# Reading a nanobody interface with a DUF6894 protein

The starting design is a nanobody that sits across a helix, a loop and neighbouring strands of a DUF6894 domain-containing protein.

Target: MPRFFFSIVSGQHILDDDEGSDLASLDQAIEEARKDARELMSEAILQGHDISEGCVVIRDSARELLKVVPFADALDRKP

Starting nanobody: DVQLQASGGGSVQAGGSLRLSCVASQNLFNFFRIGWYRQVPGSQRERVALIRIANIYYAGSVEGRFTISRDNAKNSIYLQMNNLKPEDSAVYYCRASGSGVYWGQGTQVTVSS

Structure prediction before any mutation:
């Protein structure tokens, strides 16, 4: 199972996941990042903050970039 | 400083229930991971249940019997343990991590036949 490493980036604040997650695919990692983004935005809204400019960064076990998932992309929006 | 305070352990007969609590000294979103580990004497600590921001993991041996939950307003996580078995007897630890790893003090759970 490949291992993916997530980082939350919002403004100057960075939260790293030094342990990583074993997931079946990059697509699964992207879906977990989308759930994380929605949860973080929901909590931020309750505190009166808009963090939709942030993103989740996904790297592989060699710490190479695989995907940047913007928080805003985790929302279903009308065209 | 990060402090984690676990409570709720005790003795119960097999088939019974217990609810563990862990209170953090900081907002839970300062951690990427927070959850429960347990240890039987002579063994390594093992992961029981984990919240990774919005994603939850359970060890196979407890899935369907244990439920982890979070109350962000109280900086707290909980472990509802149902249908307890003697093999669930252990010291249970709250653990949080992100850029570092932090452990709470253990709380003993004892399940008798």
């Amino acid at each position: 199972m490949p291992r993916f490493f997530f980082s939350i980036v919002s403004g100057q604040h960075i939260l790293d996941d030094d342990e990583g997650s074993d997931l079946a695919s990059l697509d699964q990692a992207i879906e977990e990042a989308r759930k994380d983004a929605r949860e973080l935005m929901s909590e931020a809204i309750l505190q009166g903050h808009d963090i939709s400019e942030g993103c989740v960064v996904i790297r592989d076990s060699a710490r190479e970039l695989l995907k940047v998932v913007p928080f805003a992309d985790a929302l279903d929006r009308k065209p | 400083d990060v402090q984690l305070q676990a409570s709720g352990g005790g003795s119960v007969q097999a088939g019974g229930s217990l609810r563990l609590s862990c209170v953090a000294s900081q907002n839970l979103f300062n951690f990427f991971r927070i959850g429960w580990y347990r240890q039987v004497p002579g063994s390594q600590r093992e992961r029981v249940a984990l919240i990774r921001i919005a994603n939850i993991y359970y060890a196979g041996s407890v899935e369907g019997r244990f439920t982890i939950s979070r109350d962000n307003a109280k900086n707290s996580i909980y472990l509802q343990m149902n249908n307890l078995k003697p093999e669930d007897s252990a010291v249970y630890y709250c653990r949080a991590s992100g850029s570092g790893v932090y452990w709470g003090q253990g709380t003993q759970v004892t399940v008798s036949s």

The site is acidic. Nanobody R33 and R95 form salt bridges with the target loop, while R52 and R70 do so with the helix. Nanobody F29, I53 and A54 also lie against the helix, and F32 reaches the strands.

Nothing here is measured: structures and outcomes alike are predictions. Numbering runs sequentially along each chain, without an antibody scheme. Each mutant adds substitutions to the parent, the best nanobody so far.

## 1. What does F29Y do?

F29, in CDR1, rests on target E39, L40 and E43.

Result: Predicted binding is essentially unchanged, and the parent stays. Y29 keeps those contacts and adds a hydrogen bond to target E39, which may only repay the cost of displacing water.

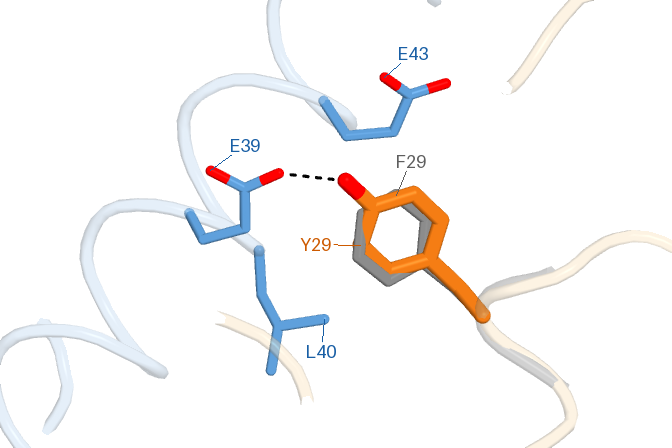
F29Y by target E39, L40 and E43, with the old side chain gray, the new one orange and target residues blue. Only one of the repeated predictions is pictured each time, with dashes for its possible hydrogen bonds; the text goes by what most predictions agree on, which may be fewer bonds.

## 2. How do R52H and S99D fare?

R52, in CDR2, forms salt bridges with target E32 and D36. S99, in CDR3, grazes target D16 and D18.

Result: The pair is predicted to weaken binding and is dropped. H52 meets target F6 and hydrogen-bonds to D36 but loses the salt bridges, while D99 makes no lasting contact. Both substitutions make the nanobody less positive, which probably suits this site poorly.

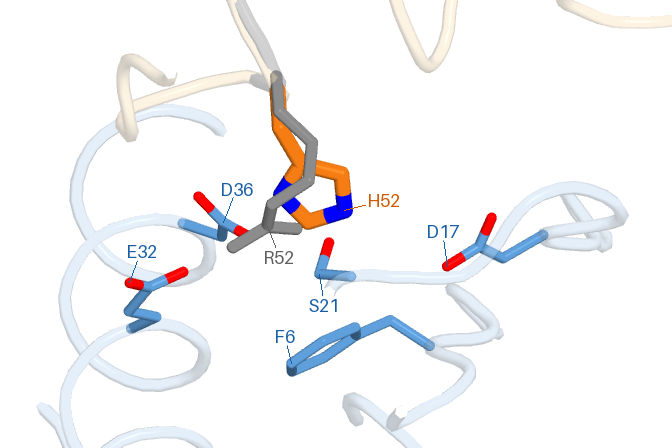
R52H with target F6, E32 and D36.

## 3. What about N55H with G98R?

N55, in CDR2, touches target E32 and hydrogen-bonds to D36. G98, in CDR3, skims target D16 and D18.

Result: This mutant is predicted to strengthen binding and becomes the parent. H55 keeps the old contacts, reaches target K35 and hydrogen-bonds to the E32 backbone. R98 lies against target L15. Fuller packing or added positive charge could explain the gain, so neither substitution gets sole credit.

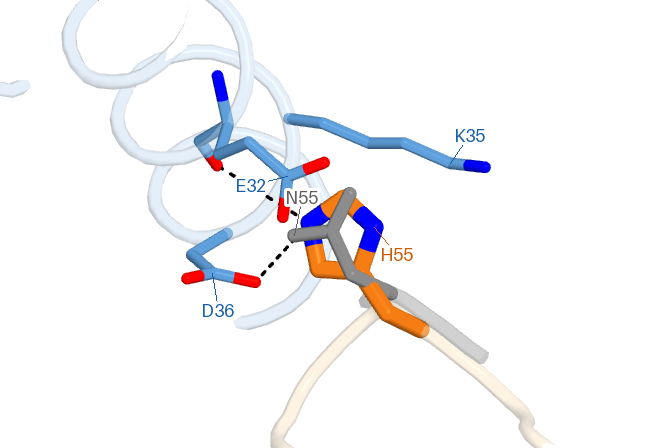
N55H with target E32, K35 and D36.

## 4. Does S99R make a difference?

S99 has only glancing contact with target D16 and D18.

Result: Modelled binding holds level, so the parent is kept. R99 merely brushes target D18, and nanobody R98 leaves target L15. Extra charge without a firm partner seems to offer little.

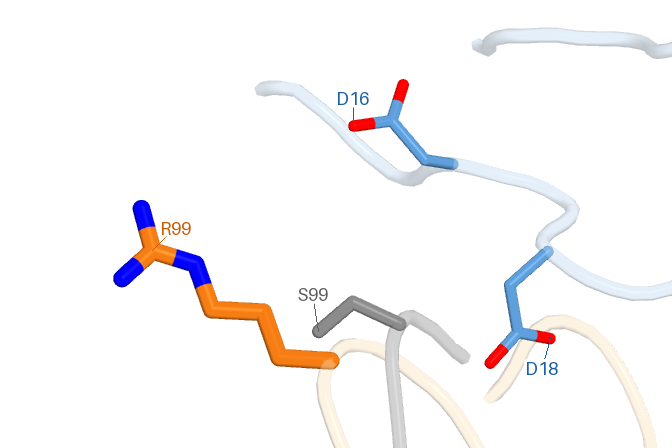
S99R near target D16 and D18.

## 5. What happens with F32L?

F32, in CDR1, covers target F6, I8 and L15 on the strands, plus D17.

Result: Binding is predicted to stay about the same, and the parent stands. L32 retains only target D17, while nanobody R52 now reaches target F6. The aromatic ring appears dispensable.

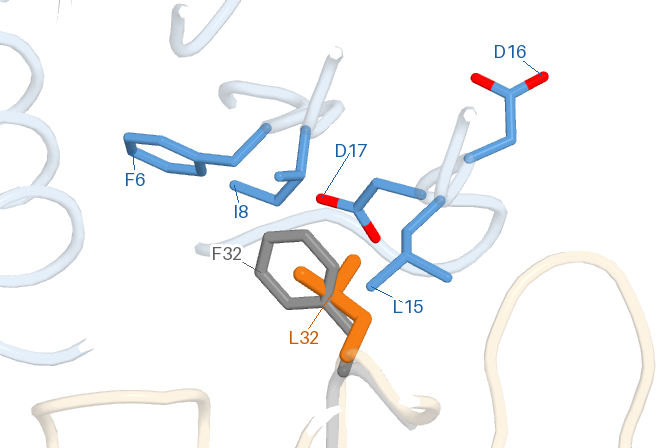
F32L with target F6, I8, L15 and D17.

## 6. How do R52G and R95I affect binding?

R52 pairs with target E32 and D36, and R95, in CDR3, with target E19.

Result: Binding is predicted to weaken sharply, and both arginines stay. No reliable bound arrangement emerges. Removing salt bridges to both helix and loop is a plausible cause.

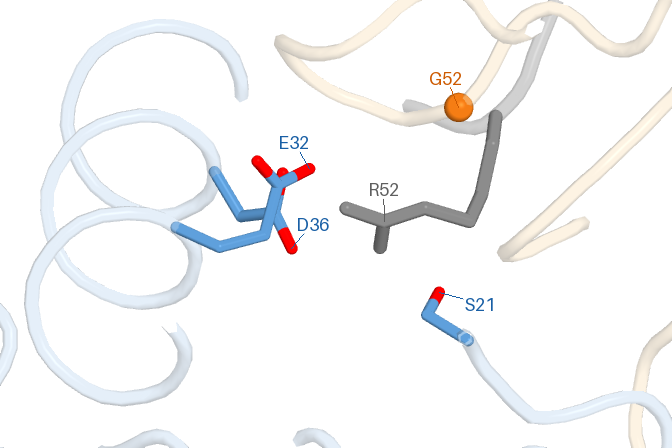
R52G with target S21, E32 and D36.

## 7. What follows from R33Y and Y57F?

R33, in CDR1, forms salt bridges with target D17 and E19 and hydrogen-bonds to S21 and the G20 backbone. Y57, in CDR2, just reaches target E32.

Result: The mutant is predicted to weaken binding greatly and is set aside. Y33 still hydrogen-bonds to the loop but cannot form salt bridges, and F57 has no stable contact. Lost charge may be responsible, though the missing Y57 hydroxyl could also matter.

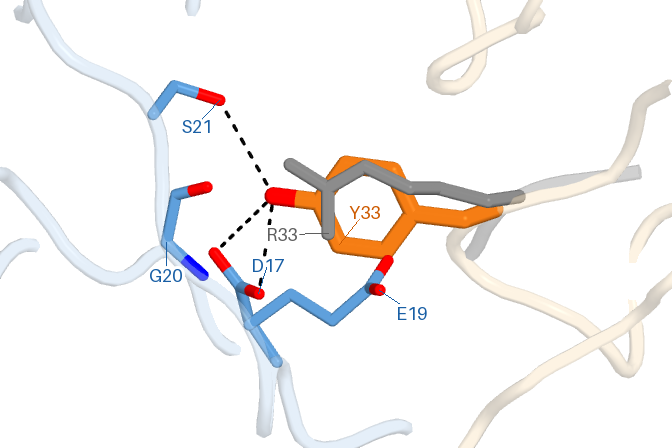
R33Y with target D17, E19, G20 and S21.

## 8. What do I53N and Y57R change?

I53, in CDR2, nestles against target D36, E39 and L40. Y57 grazes target E32.

Result: Predicted binding weakens severely, so neither is kept. The pose is too uncertain to read, but polar asparagine may be a poor match for target L40.

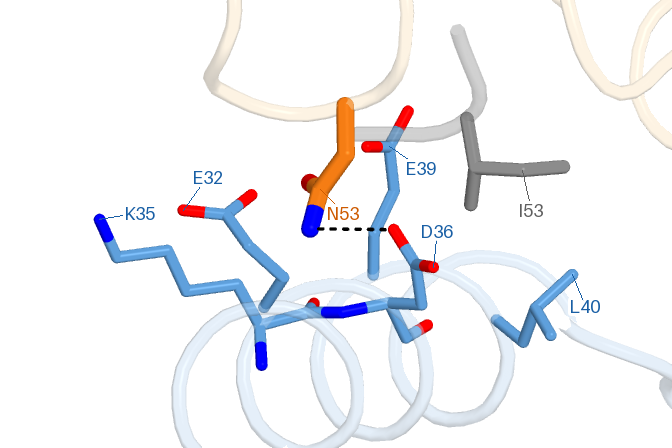
I53N with target D36, E39 and L40.

## 9. How does N30F with R95L fare?

N30, in CDR1, brushes target L15, while R95 pairs with target E19.

Result: Together they are predicted to weaken binding markedly, and the parent stays. F30 settles on target L15, but L95 has no steady partner, and nanobody R70 loses its salt bridge to target E39. The lost charge pairs probably outweigh the new packing.

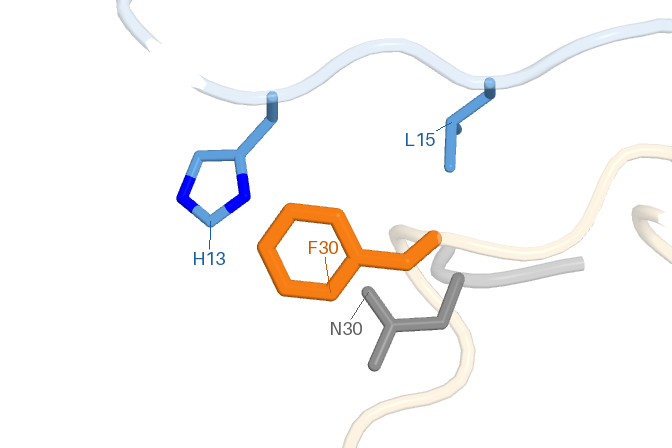
N30F near target H13 and L15.

## 10. What if F32L comes with R52K?

F32 covers target F6, I8, L15 and D17, and R52 bridges target E32 and D36.

Result: Binding is predicted to strengthen, making this the new parent. L32 touches only target D17, while K52 keeps both salt bridges and meets target F6. Target E19 trades its salt bridge with nanobody R33 for one with framework R47, plus a hydrogen bond from Y37. Since F32L alone is neutral, the gain likely comes from lysine or the combination.

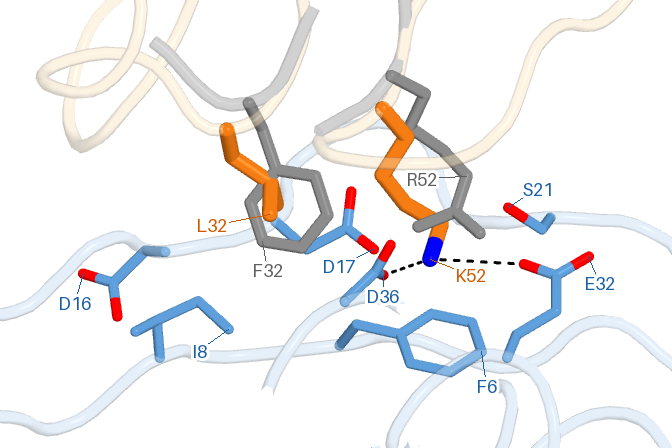
F32L and R52K with target F6, D17, E32 and D36.

## 11. Does L50H make a difference?

L50, in CDR2, scarcely reaches target E19.

Result: L50H is predicted to strengthen binding and is carried forward. H50 makes no persistent target contact, although nanobody Y57 now rests on target S21. The effect may be indirect; the contacts do not clearly explain it.

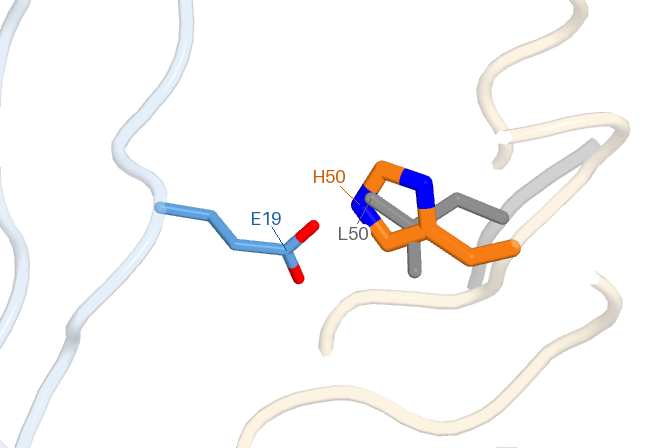
L50H near target E19.

## 12. What about I53D with R95Y?

I53 lies on target D36, E39 and L40. In this parent, R95 pairs with target D18 and E19.

Result: The pair is predicted to weaken binding drastically and is discarded. No dependable pose emerges. Aspartate would probably be repelled by the acidic helix, and tyrosine gives up the charge facing the loop.

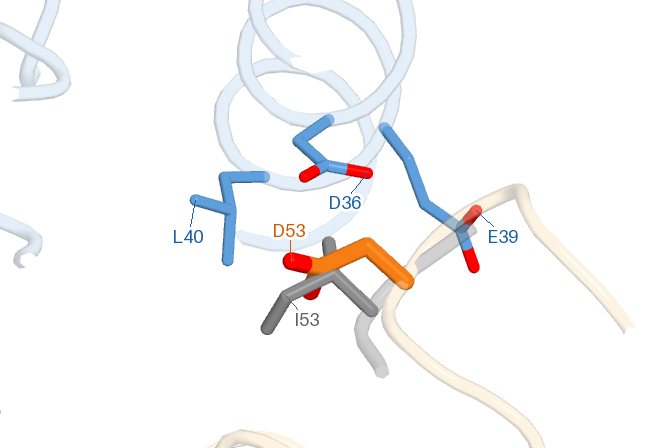
I53D with target D36, E39 and L40.

## 13. What do K52Y and S99K do?

K52 touches target F6 and bridges E32 and D36. S99 skims target D16.

Result: Modelled binding weakens steeply, leaving the parent in place. The nanobody's position is uncertain. Lysine at the edge of the site probably cannot replace one held between two acids.

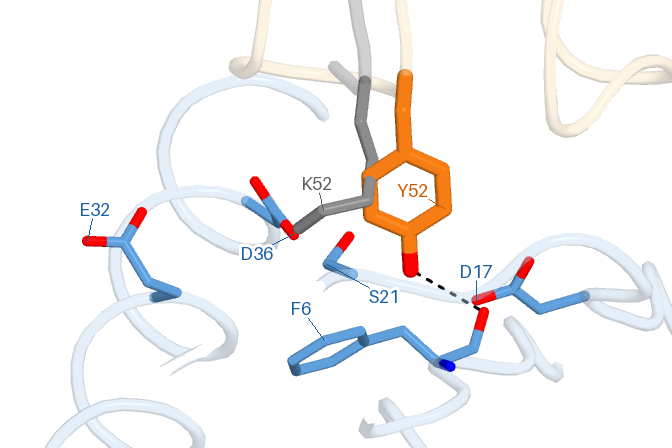
K52Y with target F6, E32 and D36.

## 14. How do L32M and I53N fare?

L32 contacts target D17, and I53 contacts target D36, E39 and L40.

Result: These are predicted to weaken binding substantially and are dropped. M32 adds target L15, while N53 hydrogen-bonds to target D36 but leaves E39. Nanobody Y37 and Y57 lose their hydrogen bonds to the loop. Position 32 tolerates both phenylalanine and leucine, so I53N is the likelier cause, though it is not isolated.

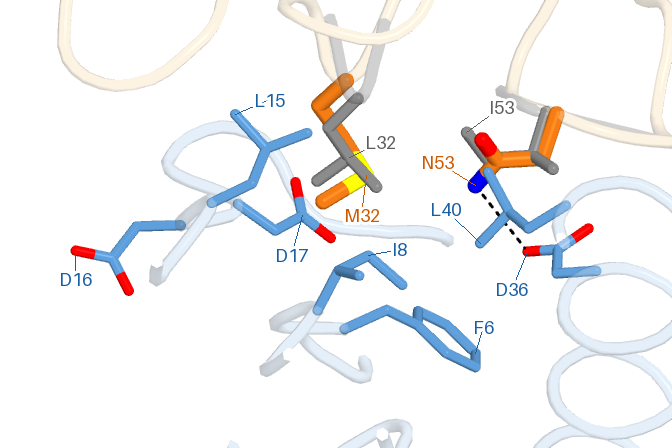
L32M and I53N with target L15, D17, D36 and L40.

## 15. What happens with R33Q?

R33 now forms a salt bridge with target D17, lies along E19 and G20, and hydrogen-bonds to G20 and S21.

Result: This substitution alone is predicted to weaken binding greatly, so arginine stays. Q33 hydrogen-bonds to target D17 and touches E19 but loses G20 and S21. Both charge and reach seem to matter.

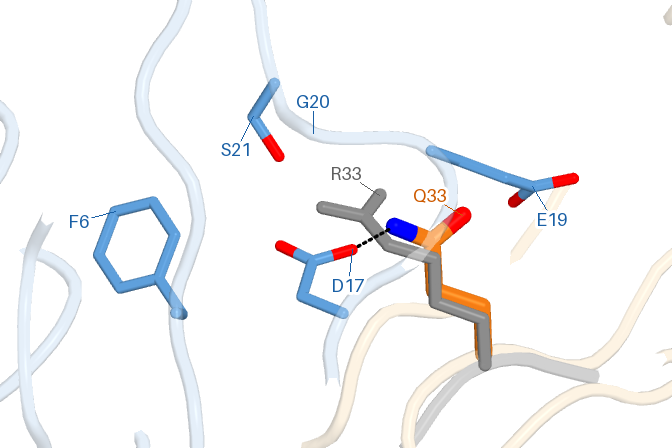
R33Q with target D17, E19, G20 and S21.

## 16. What does R33P change?

The parent's R33 engages target D17, E19, G20 and S21.

Result: Predicted binding weakens sharply, and the parent is retained. P33 touches only target E19. Nanobody K52 shifts to the vacated loop contacts, giving up target F6 and E32. One lysine apparently cannot do both jobs, and proline may also strain the backbone.

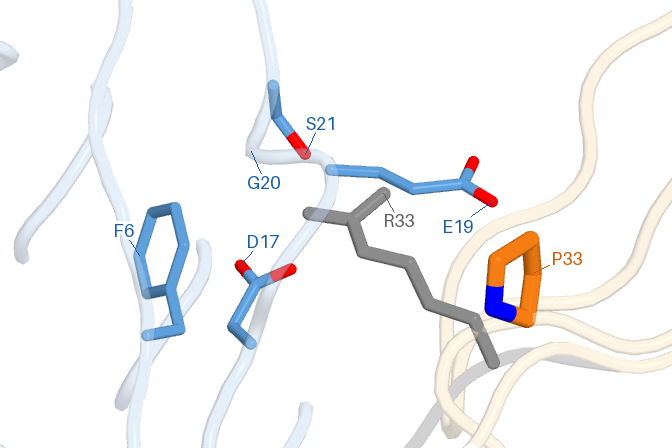
R33P with target D17, E19, G20 and S21.

## 17. What follows from I53N and H55V?

I53 rests on target D36, E39 and L40. H55 touches target E32 and K35 and hydrogen-bonds to D36 and the E32 backbone.

Result: The mutant is predicted to weaken binding severely and is not kept. There is no trustworthy pose, but losing nonpolar packing and side-chain hydrogen bonding together could loosen CDR2 from the helix.

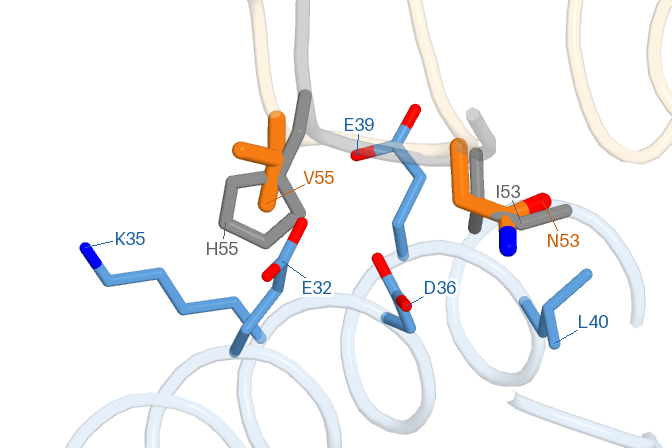
I53N and H55V with target E32, K35, D36, E39 and L40.

## What this target wants from a binder

The best design is mutant 11, carrying F32L, L50H, R52K, N55H and G98R. It has a confidently modelled interface and is predicted to bind far more strongly than the start.

Final nanobody: DVQLQASGGGSVQAGGSLRLSCVASQNLFNFLRIGWYRQVPGSQRERVAHIKIAHIYYAGSVEGRFTISRDNAKNSIYLQMNNLKPEDSAVYYCRASRSGVYWGQGTQVTVSS

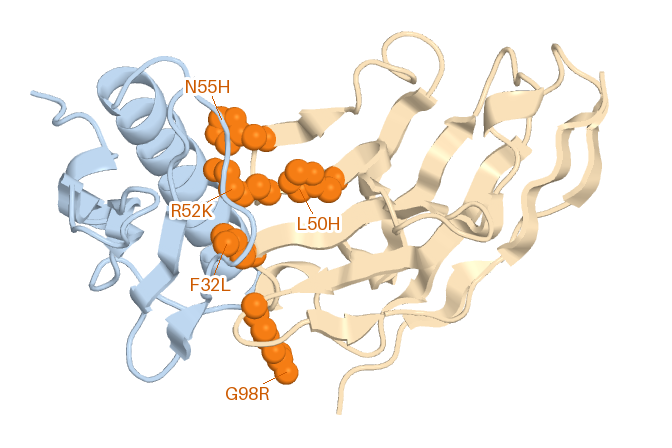
The final complex, with the target pale blue, the nanobody pale orange and substituted side chains as orange spheres.

The predictions favor positive charges with definite acidic partners. Facing the target loop, that means arginine at nanobody position 33 and probably 95, supported by Y37 and R47.

Facing the helix, they favor lysine at 52 (alongside L32) between target E32 and D36, nonpolar isoleucine at 53, and a hydrogen-bonding residue at 55, where histidine helps when introduced with R98. Histidine at 50 is favored without steady contact. Position 29 accepts phenylalanine or tyrosine, and 32 accepts phenylalanine or leucine.

They argue against removing the charge at 33, 52 or 95, or making 53 polar or acidic. Among these, only position 33 is isolated by single substitutions; the rest are inferred from pairs.